# Designing a minibinder for an archaeal phosphopantetheinyl transferase domain

The target is a 4'-phosphopantetheinyl transferase domain-containing protein from a Thorarchaeota archaeon. Its binding site consists mostly of strands and their adjoining loops, and the binder is an 84-residue, three-helix protein. All structures and binding effects here are inferred by computation, not observed.

Target sequence: MTDEASNGTGEMNLNVGVDIIDIDRFRGVKREAPFIKRTYSPRELDYCYGYSDPAPHLAATFAGKEAVVKSIGTKHGTLLGSIEILRNGDGAPYVCVNGVESDEIKVSLSHSRNHAVAVAATVSSLSKSGKEYIQGILDSNALELLPNE

Starting binder: NTFRERLREMFEELMEDLEKGKAPKSAIESIDEAIKMLEKFVKKLDKEIEDNEEDKEELISLKVKVNFMIEFLKELKEAAKKKQ

Modelled complex:
Amino acid sequence: MTDEASNGTGEMNLNVGVDIIDIDRFRGVKREAPFIKRTYSPRELDYCYGYSDPAPHLAATFAGKEAVVKSIGTKHGTLLGSIEILRNGDGAPYVCVNGVESDEIKVSLSHSRNHAVAVAATVSSLSKSGKEYIQGILDSNALELLPNE
Amino acid sequence: NTFRERLREMFEELMEDLEKGKAPKSAIESIDEAIKMLEKFVKKLDKEIEDNEEDKEELISLKVKVNFMIEFLKELKEAAKKKQ
Repeated sequence: MTDEASNGTGEMNLNVGVDIIDIDRFRGVKREAPFIKRTYSPRELDYCYGYSDPAPHLAATFAGKEAVVKSIGTKHGTLLGSIEILRNGDGAPYVCVNGVESDEIKVSLSHSRNHAVAVAATVSSLSKSGKEYIQGILDSNALELLPNE
Repeated sequence: NTFRERLREMFEELMEDLEKGKAPKSAIESIDEAIKMLEKFVKKLDKEIEDNEEDKEELISLKVKVNFMIEFLKELKEAAKKKQ
């Protein structure tokens, strides 16, 4: 409960990051483009390019990665490629860091035709009930705005 | 709604957790920055909704979701500032 004596990630790990991206920036971008290969994992690309129009999904994933980086609060070398924004069978997003699923970083993705919005929260200092609350709020928003294509 | 009631109960437990812990200045600043970004985006959406009849319903739906997140973050910020 009061075990904050962890590995030096800070005093209380409740940080929030937000990113907002214009989807137009991703239209027509090929899977083989250097930016794409440098930034996204193969699993992310399998998901995004599995859609007939990958642009909204590329943008939402990129916004998620940026929001997660902000929510971690690190200043040194957290690369976008080390953050994966993946989706469960229900379409709800989840976060992997360096290939390992994180229970402490939660993310919500939303988009319209032209905008992608991501909100991420690092919740490692919260009780189980507090983590469940944050997850429930983020899941609610993600599920309501995920389009079917 | 039973779902809303569960969220409210869990929210109250979250507030208790935050009141017991000290929220660092960087955490409060991160919430503030997130709120400012989303509020600026809502203003952009308002203008687009006014100017774009074809996407209006989709833009309104996004605005509702963004406003919901803003209100959540404001409540989170206030709870994080209290040290009781």

Initially, binder helix 2 lies along target V16, V18 and I20, while helices 1 and 3 both touch target Y133. Each candidate is made from the reference, the best design so far, and compared with it. Swaps always name binder residues.

## 1. A23P + E58D

Loop residue A23 grazes target M12, and E58 in helix 3 hydrogen-bonds to the backbone of target R113. The pair makes predicted binding much stronger and becomes the reference.

P23 packs against target M12, while D58 keeps the bond and adds target S112. The binder shifts, with helix 1 leaving target Y133 for D90, A92 and S110. Proline may stiffen the loop and aspartate draw helix 3 closer, but their contributions cannot be separated.

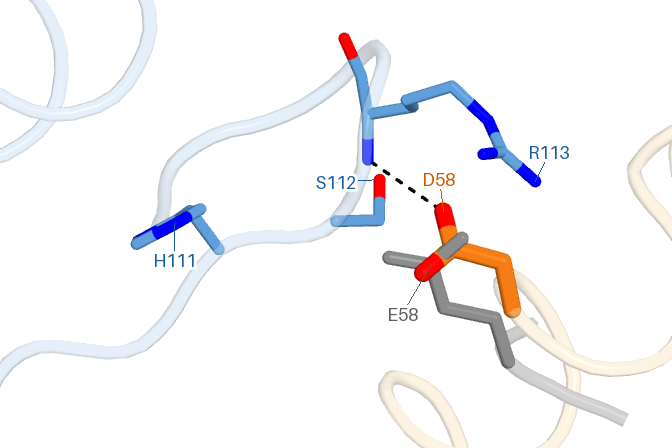
E58D by target H111, S112 and R113, with old side chains gray, new ones orange and target residues blue. Here and below, any dashes link polar atoms that lie close in one sampled model; the text counts only contacts that most of the models share.

## 2. R6N + D17I + E19A

In helix 1, R6 touches target A92 and bonds to the D90 backbone, D17 meets target V123, and E19 has no steady partner. The predicted verdict is essentially unchanged binding, so the reference stays.

N6 retains only target A92, I17 adds target M12, and A19 remains free. The lost bond may be dispensable or offset by the new packing.

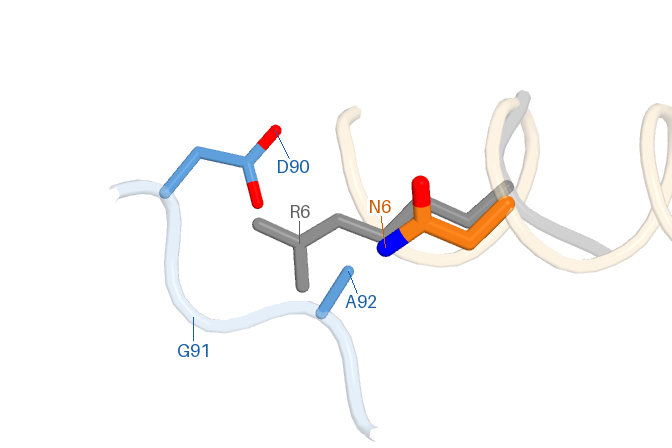
R6N beside target D90, G91 and A92.

## 3. F3N + S30H + F41L

F3 rests on target S110. In helix 2, S30 bonds to the target V16 backbone, and F41 covers target I20, H115 and V117. Against the reference, this candidate loses heavily on predicted affinity.

The binder shifts: N3 moves to target L143 and E144, H30 bonds to target N15 instead, and L41 keeps its partners. Displacing helix 1 or losing serine's backbone bond could be responsible.

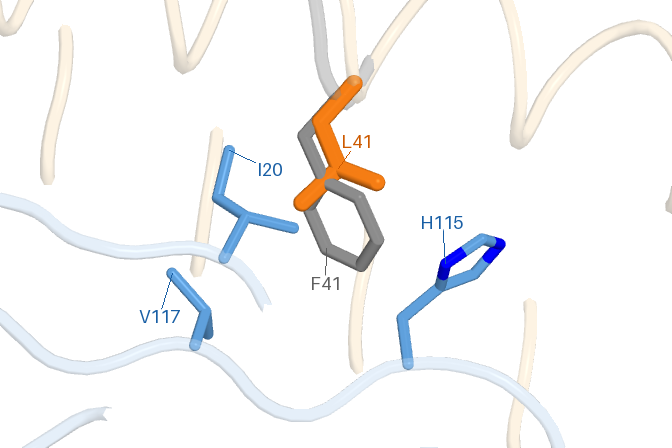
F41L with target I20, H115 and V117, the old binder laid onto the new pose.

## 4. F3V + F41L

Two aromatic rings are replaced: F3 on target S110, and F41 on target I20, H115 and V117. The swaps make modelled binding much weaker.

L41 keeps those neighbours, but V3 has no steady contact, and binder R6 leaves target D90 and A92 as the pose shifts. Shrinking both side chains may loosen the fit.

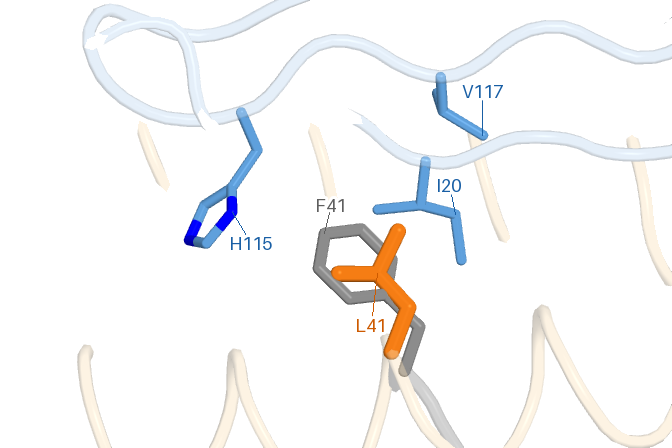
F41L among target I20, H115 and V117.

## 5. R6E + L7R + L59I

R6 holds target D90 and A92, L7 brushes target S108, and L59 brushes target S112 and H115. The computed verdict is sharply reduced binding.

E6 and I59 have no steady partners, R7 meets target I137, and helix 1 returns toward target Y133. Glutamate might be repelled by target D90, or arginine may suit position 7 poorly.

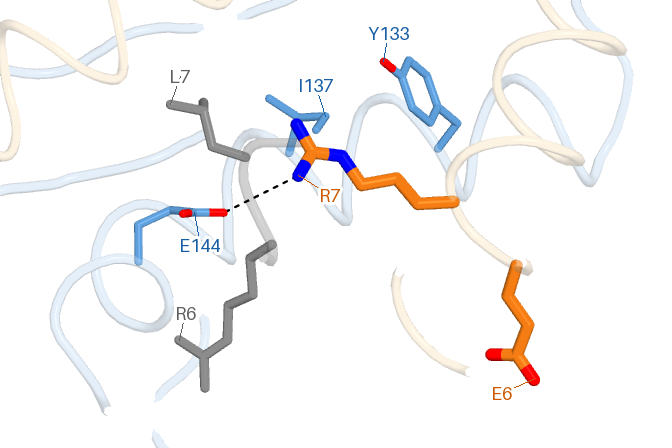
R6E + L7R with target Y133, I137 and E144, the old binder laid onto the new pose.

## 6. K20Q + L62R

K20 has no steady partner, whereas L62 in helix 3 nestles against target S110, H111, S112 and H115. This candidate falls far behind the reference on predicted affinity.

No reliable pose emerges, so its contacts are unknown. A long, charged arginine in leucine's close-packed position is the likelier cause.

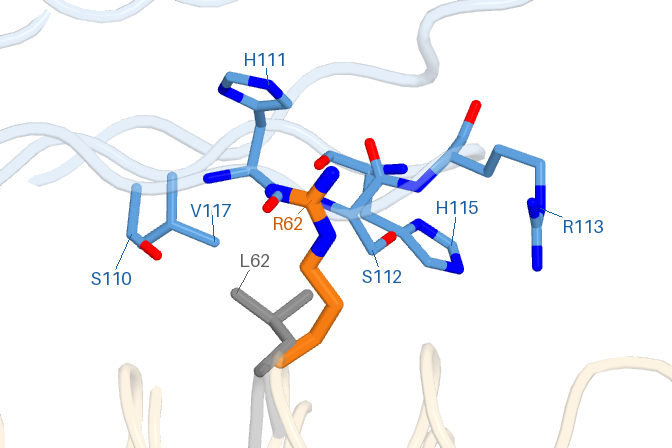
L62R laid onto the earlier pose, near target S110 through R113, H115 and V117.

## 7. K22R + I31T

Loop residue K22 skims target E11 and M12, and I31 in helix 2 packs against target V16. The pair makes expected binding far weaker.

R22 still only skims the target, and T31 stays on target V16, though binder S30 loses its packing there. Polar threonine may cover valine poorly, but these small changes hardly explain the drop.

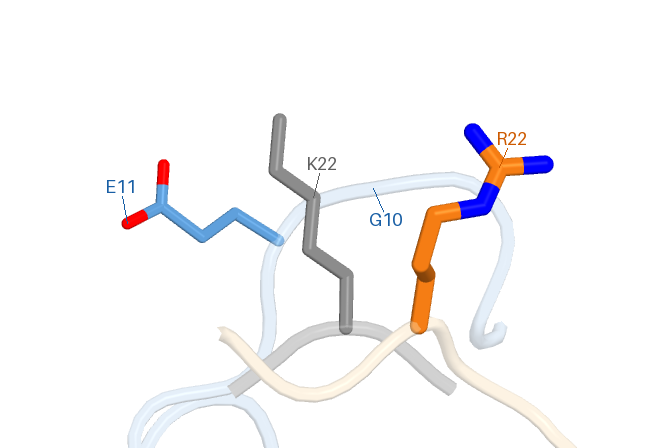
K22R near target G10 and E11.

## 8. F41L + K65N

F41 spans target I20, H115 and V117, and K65 in helix 3 leans on target S110. The predicted verdict is little change in binding, and the reference stands.

L41 lets go of target H115, which binder K44 and E48 now pack against, and N65 hydrogen-bonds to target S110. F41L therefore seems tolerable in some settings and cannot simply be blamed for candidates 3 and 4.

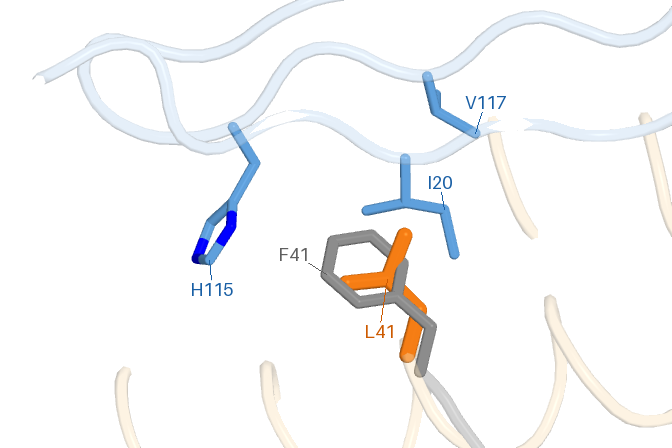
F41L alongside target I20, H115 and V117.

## 9. A27Y + M37E

In helix 2, A27 touches target L14 and M37 touches target V18. Against the reference, the candidate loses by a wide margin on modelled affinity.

The pose shifts, and Y27 adds target N15. E37 forms a salt bridge with target K70 but sits near the like charge of target D19. That repulsion or tyrosine's bulk may outweigh the bridge.

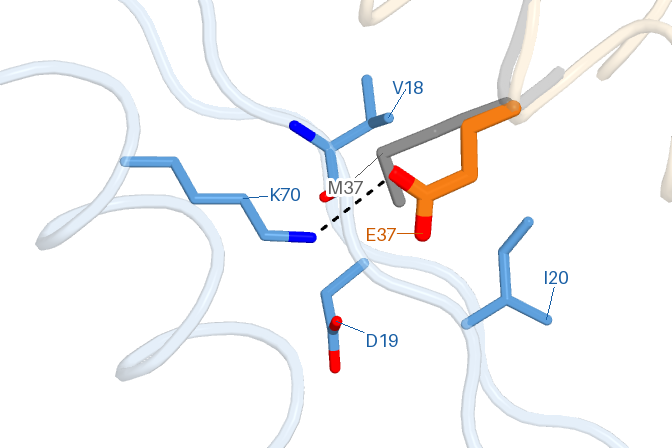
M37E with target V18, D19, I20 and K70, the old binder laid onto the new pose.

## 10. L18I + P24K + K65N

L18, late in helix 1, packs against target M12, loop residue P24 grazes it, and K65 rests on target S110. The swaps make predicted binding stronger, and all three enter the reference.

I18 meets target L14, and N65 bonds to target S110. K24 packs against target E11 and N13 and forms a backbone hydrogen bond with target M12. Unlike proline, lysine has a backbone NH to donate, which plausibly helps, though no swap is isolated.

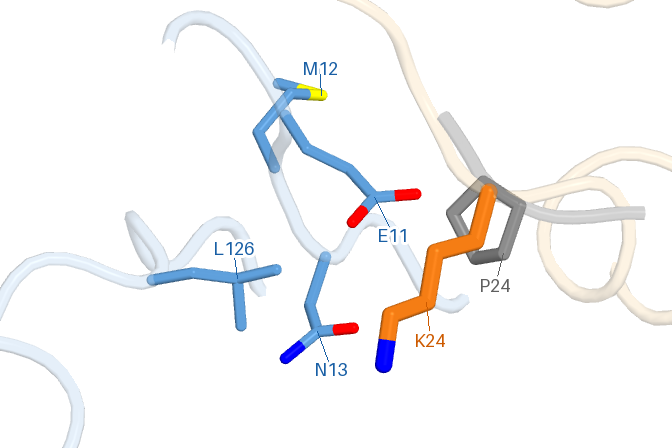
P24K with target E11, M12, N13 and L126.

## 11. F3V + R6N + K44I

F3 sits on target S110, R6 holds target D90 and A92, and K44 brushes target H115. The computed verdict is roughly unchanged binding, so the reference stays.

V3 and N6 make only glancing contacts and I44 no steady one, while binder L7 and M10 settle on target S108. This may compensate, and F3V is evidently not always costly.

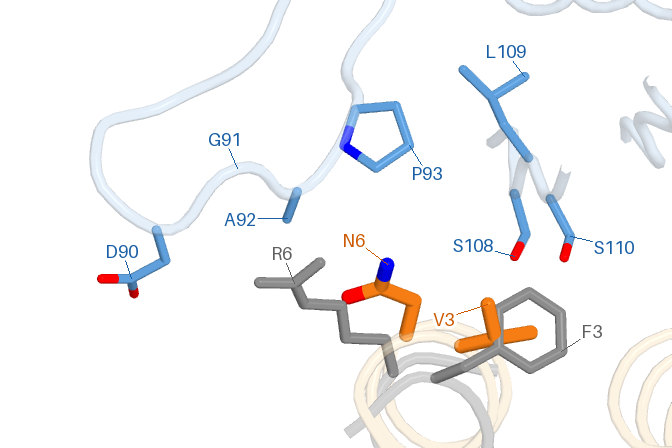
R6N + F3V by target D90 through P93 and S108 through S110.

## 12. L14F + S26A + L73F

Binder L14 packs against target K106 and A121, S26 skims target N15, and L73 in helix 3 touches target V16. The candidate trails the reference badly on predicted affinity.

F14 turns to target V123, L126 and I134, F73 adds target V119, and A26 changes little. Two extra rings may crowd space that suits leucine.

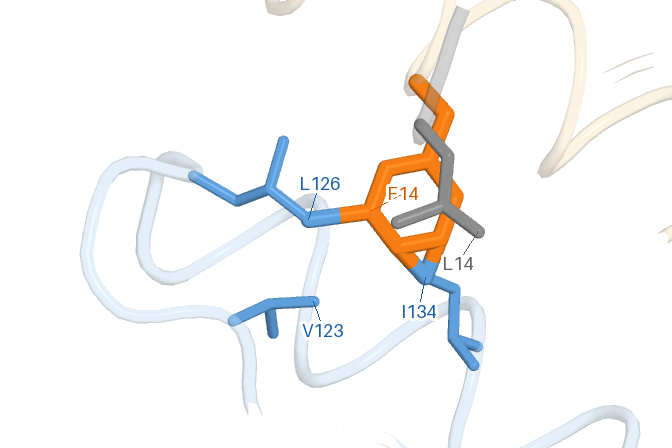
L14F with target V123, L126 and I134, the old binder laid onto the new pose.

## 13. D17M + E48T + V66M

D17 meets target V123, E48 in helix 2 hydrogen-bonds to target H115, and V66 grazes target V117. The swaps make modelled binding weaker.

M17 keeps its partner, and M66 packs against target V117, which binder F41 loses. T48, probably too short, has no steady contact. The added packing apparently fails to cover these losses.

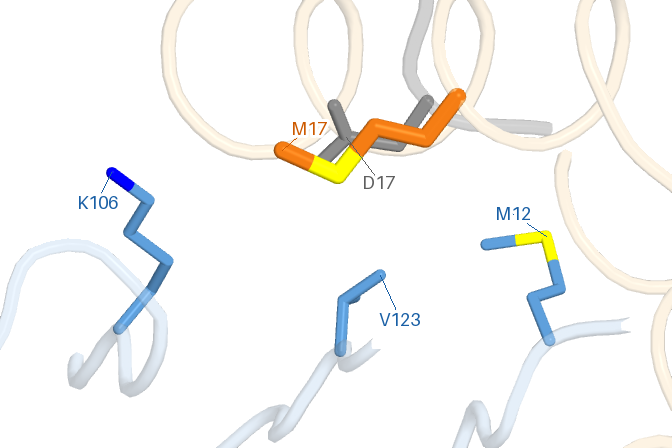
D17M near target M12, K106 and V123.

## 14. M37Q + L73M

M37 lies on target V18, and L73 on target V16. The predicted verdict is about the same binding, leaving the reference in place.

Q37 only skims target V18, I20 and K70, while M73 adds target V119. Flexible methionine seems to fit here, and position 37 appears to accept a neutral polar group.

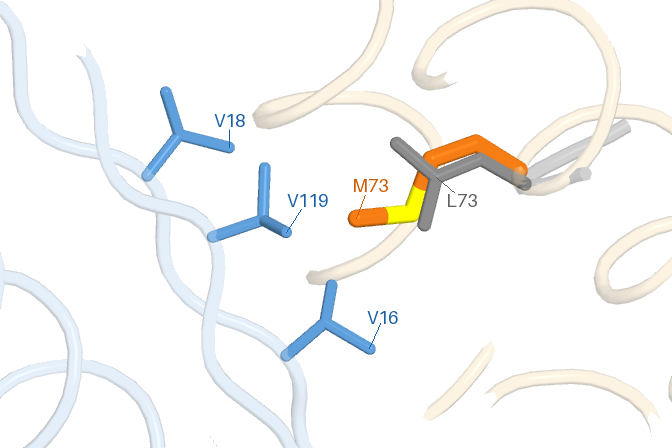
L73M with target V16, V18 and V119.

## 15. K20R + K22R + A34I

K20 grazes target G10, K22 now makes backbone bonds with target G10 and M12, and A34 in helix 2 faces target V18. Against the reference, this candidate loses heavily on expected affinity.

R20 has no steady contact, R22 keeps only the bond to target M12, and I34 stays on target V18. Binder E13 loses its salt bridge with target K106. Isoleucine may be too bulky, although K22R also accompanies the drop in candidate 7.

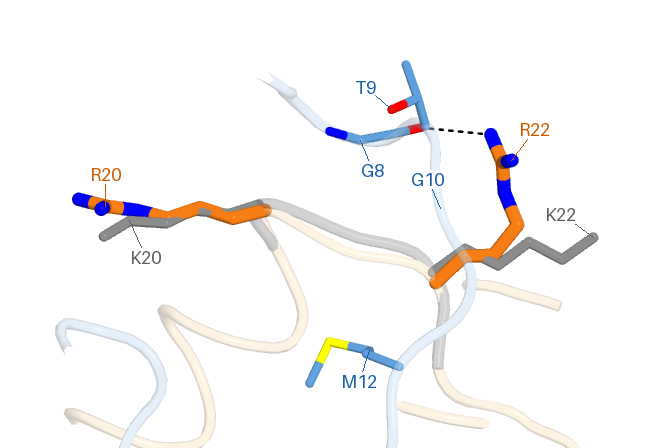
K22R + K20R by target G8, T9, G10 and M12, the old binder laid onto the new pose.

## 16. L45A + L62M

L45 brushes target H115, and L62 fits against target S110, H111, S112 and H115. The pair makes predicted binding much weaker.

A45 loses contact, and M62 trades target S110 for A116 and V117. The pose shifts, breaking binder N65's bond to target S110. Leucine's branched shape may seat helix 3, or L45 may support the binder's fold.

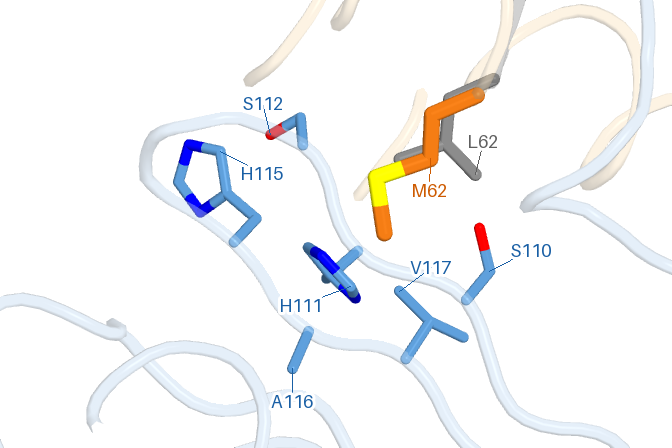
L62M with target S110 through S112 and H115 through V117, the old binder laid onto the new pose.

## 17. L7F + A27E + F41V

L7 skims target S108 and V119, A27 touches target L14, and F41 covers target I20, H115 and V117. The computed verdict is greatly reduced binding.

F7 packs against target V119, and E27 bonds to the target L14 backbone. However, V41 reaches only target I20, and binder K22 loses its bond to target M12. Valine may be too small, or glutamate may disturb the loop.

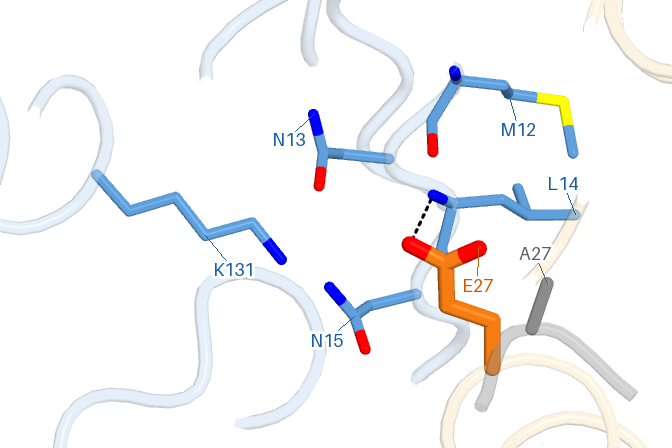
A27E near target M12 through N15 and K131.

## 18. F41Y + L59F

F41 packs against target I20, H115 and V117, and L59 grazes target S112 and H115. The candidate ranks far below the reference on predicted affinity.

Y41 leaves target V117 and bonds to target H115, which F59 also contacts. Binder E48 loses its own bond to that histidine, suggesting competition or crowding.

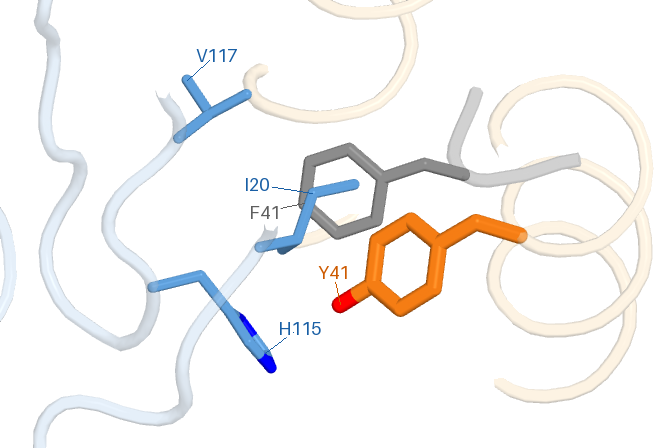
F41Y with target I20, H115 and V117.

## 19. R6N + M37A

R6 engages target D90 and A92, and M37 packs against target V18. The swaps make modelled binding about the same, and the reference stays.

N6 moves to target P93, and A37 merely brushes target I20. Together with the earlier ties, this suggests neither original side chain is essential.

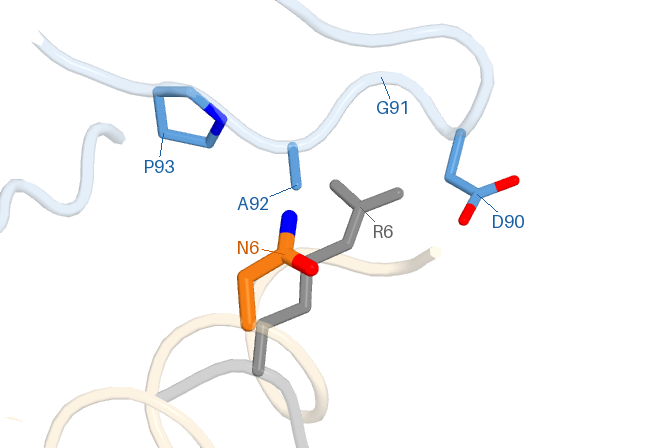
R6N beside target D90 through P93.

## What the predictions favor

The best design is candidate 10, carrying L18I + A23P + P24K + E58D + K65N. Its modelled interface is confident, and its predicted binding is far stronger than the starting binder's.

Final binder: NTFRERLREMFEELMEDIEKGKPKKSAIESIDEAIKMLEKFVKKLDKEIEDNEEDKEDLISLKVNVNFMIEFLKELKEAAKKKQ

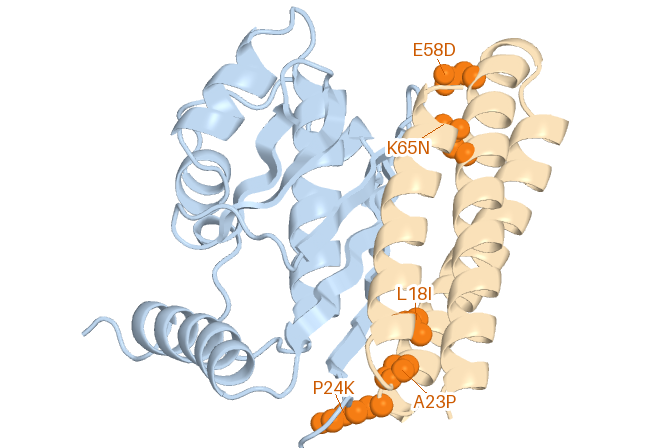
The final complex, with the target pale blue, the binder pale orange and side chains changed from the start as orange spheres.

Since swaps come in groups, preferences at single positions remain inferences. The predictions favor nonpolar coverage of target L14, V16, V18 and I20: alanine at binder positions 27 and 34, isoleucine at 31, leucine or methionine at 73, and phenylalanine or sometimes leucine at 41. Binder L14 suits target K106 and A121, and L62 suits the stretch from target S110 to H115.

Around this core, they favor a K22, P23, K24 loop whose backbone pairs with target G10 and M12. Binder S30, E48, D58 and N65 supply hydrogen bonds to target V16, H115, R113 and S110, respectively. Positions 6 and 37 accept some neutral replacements.

The predictions argue against combinations that add bulk at 14, 27 or 34, put glutamate at 6 or 37, put arginine at 22, replace L62 or crowd target H115.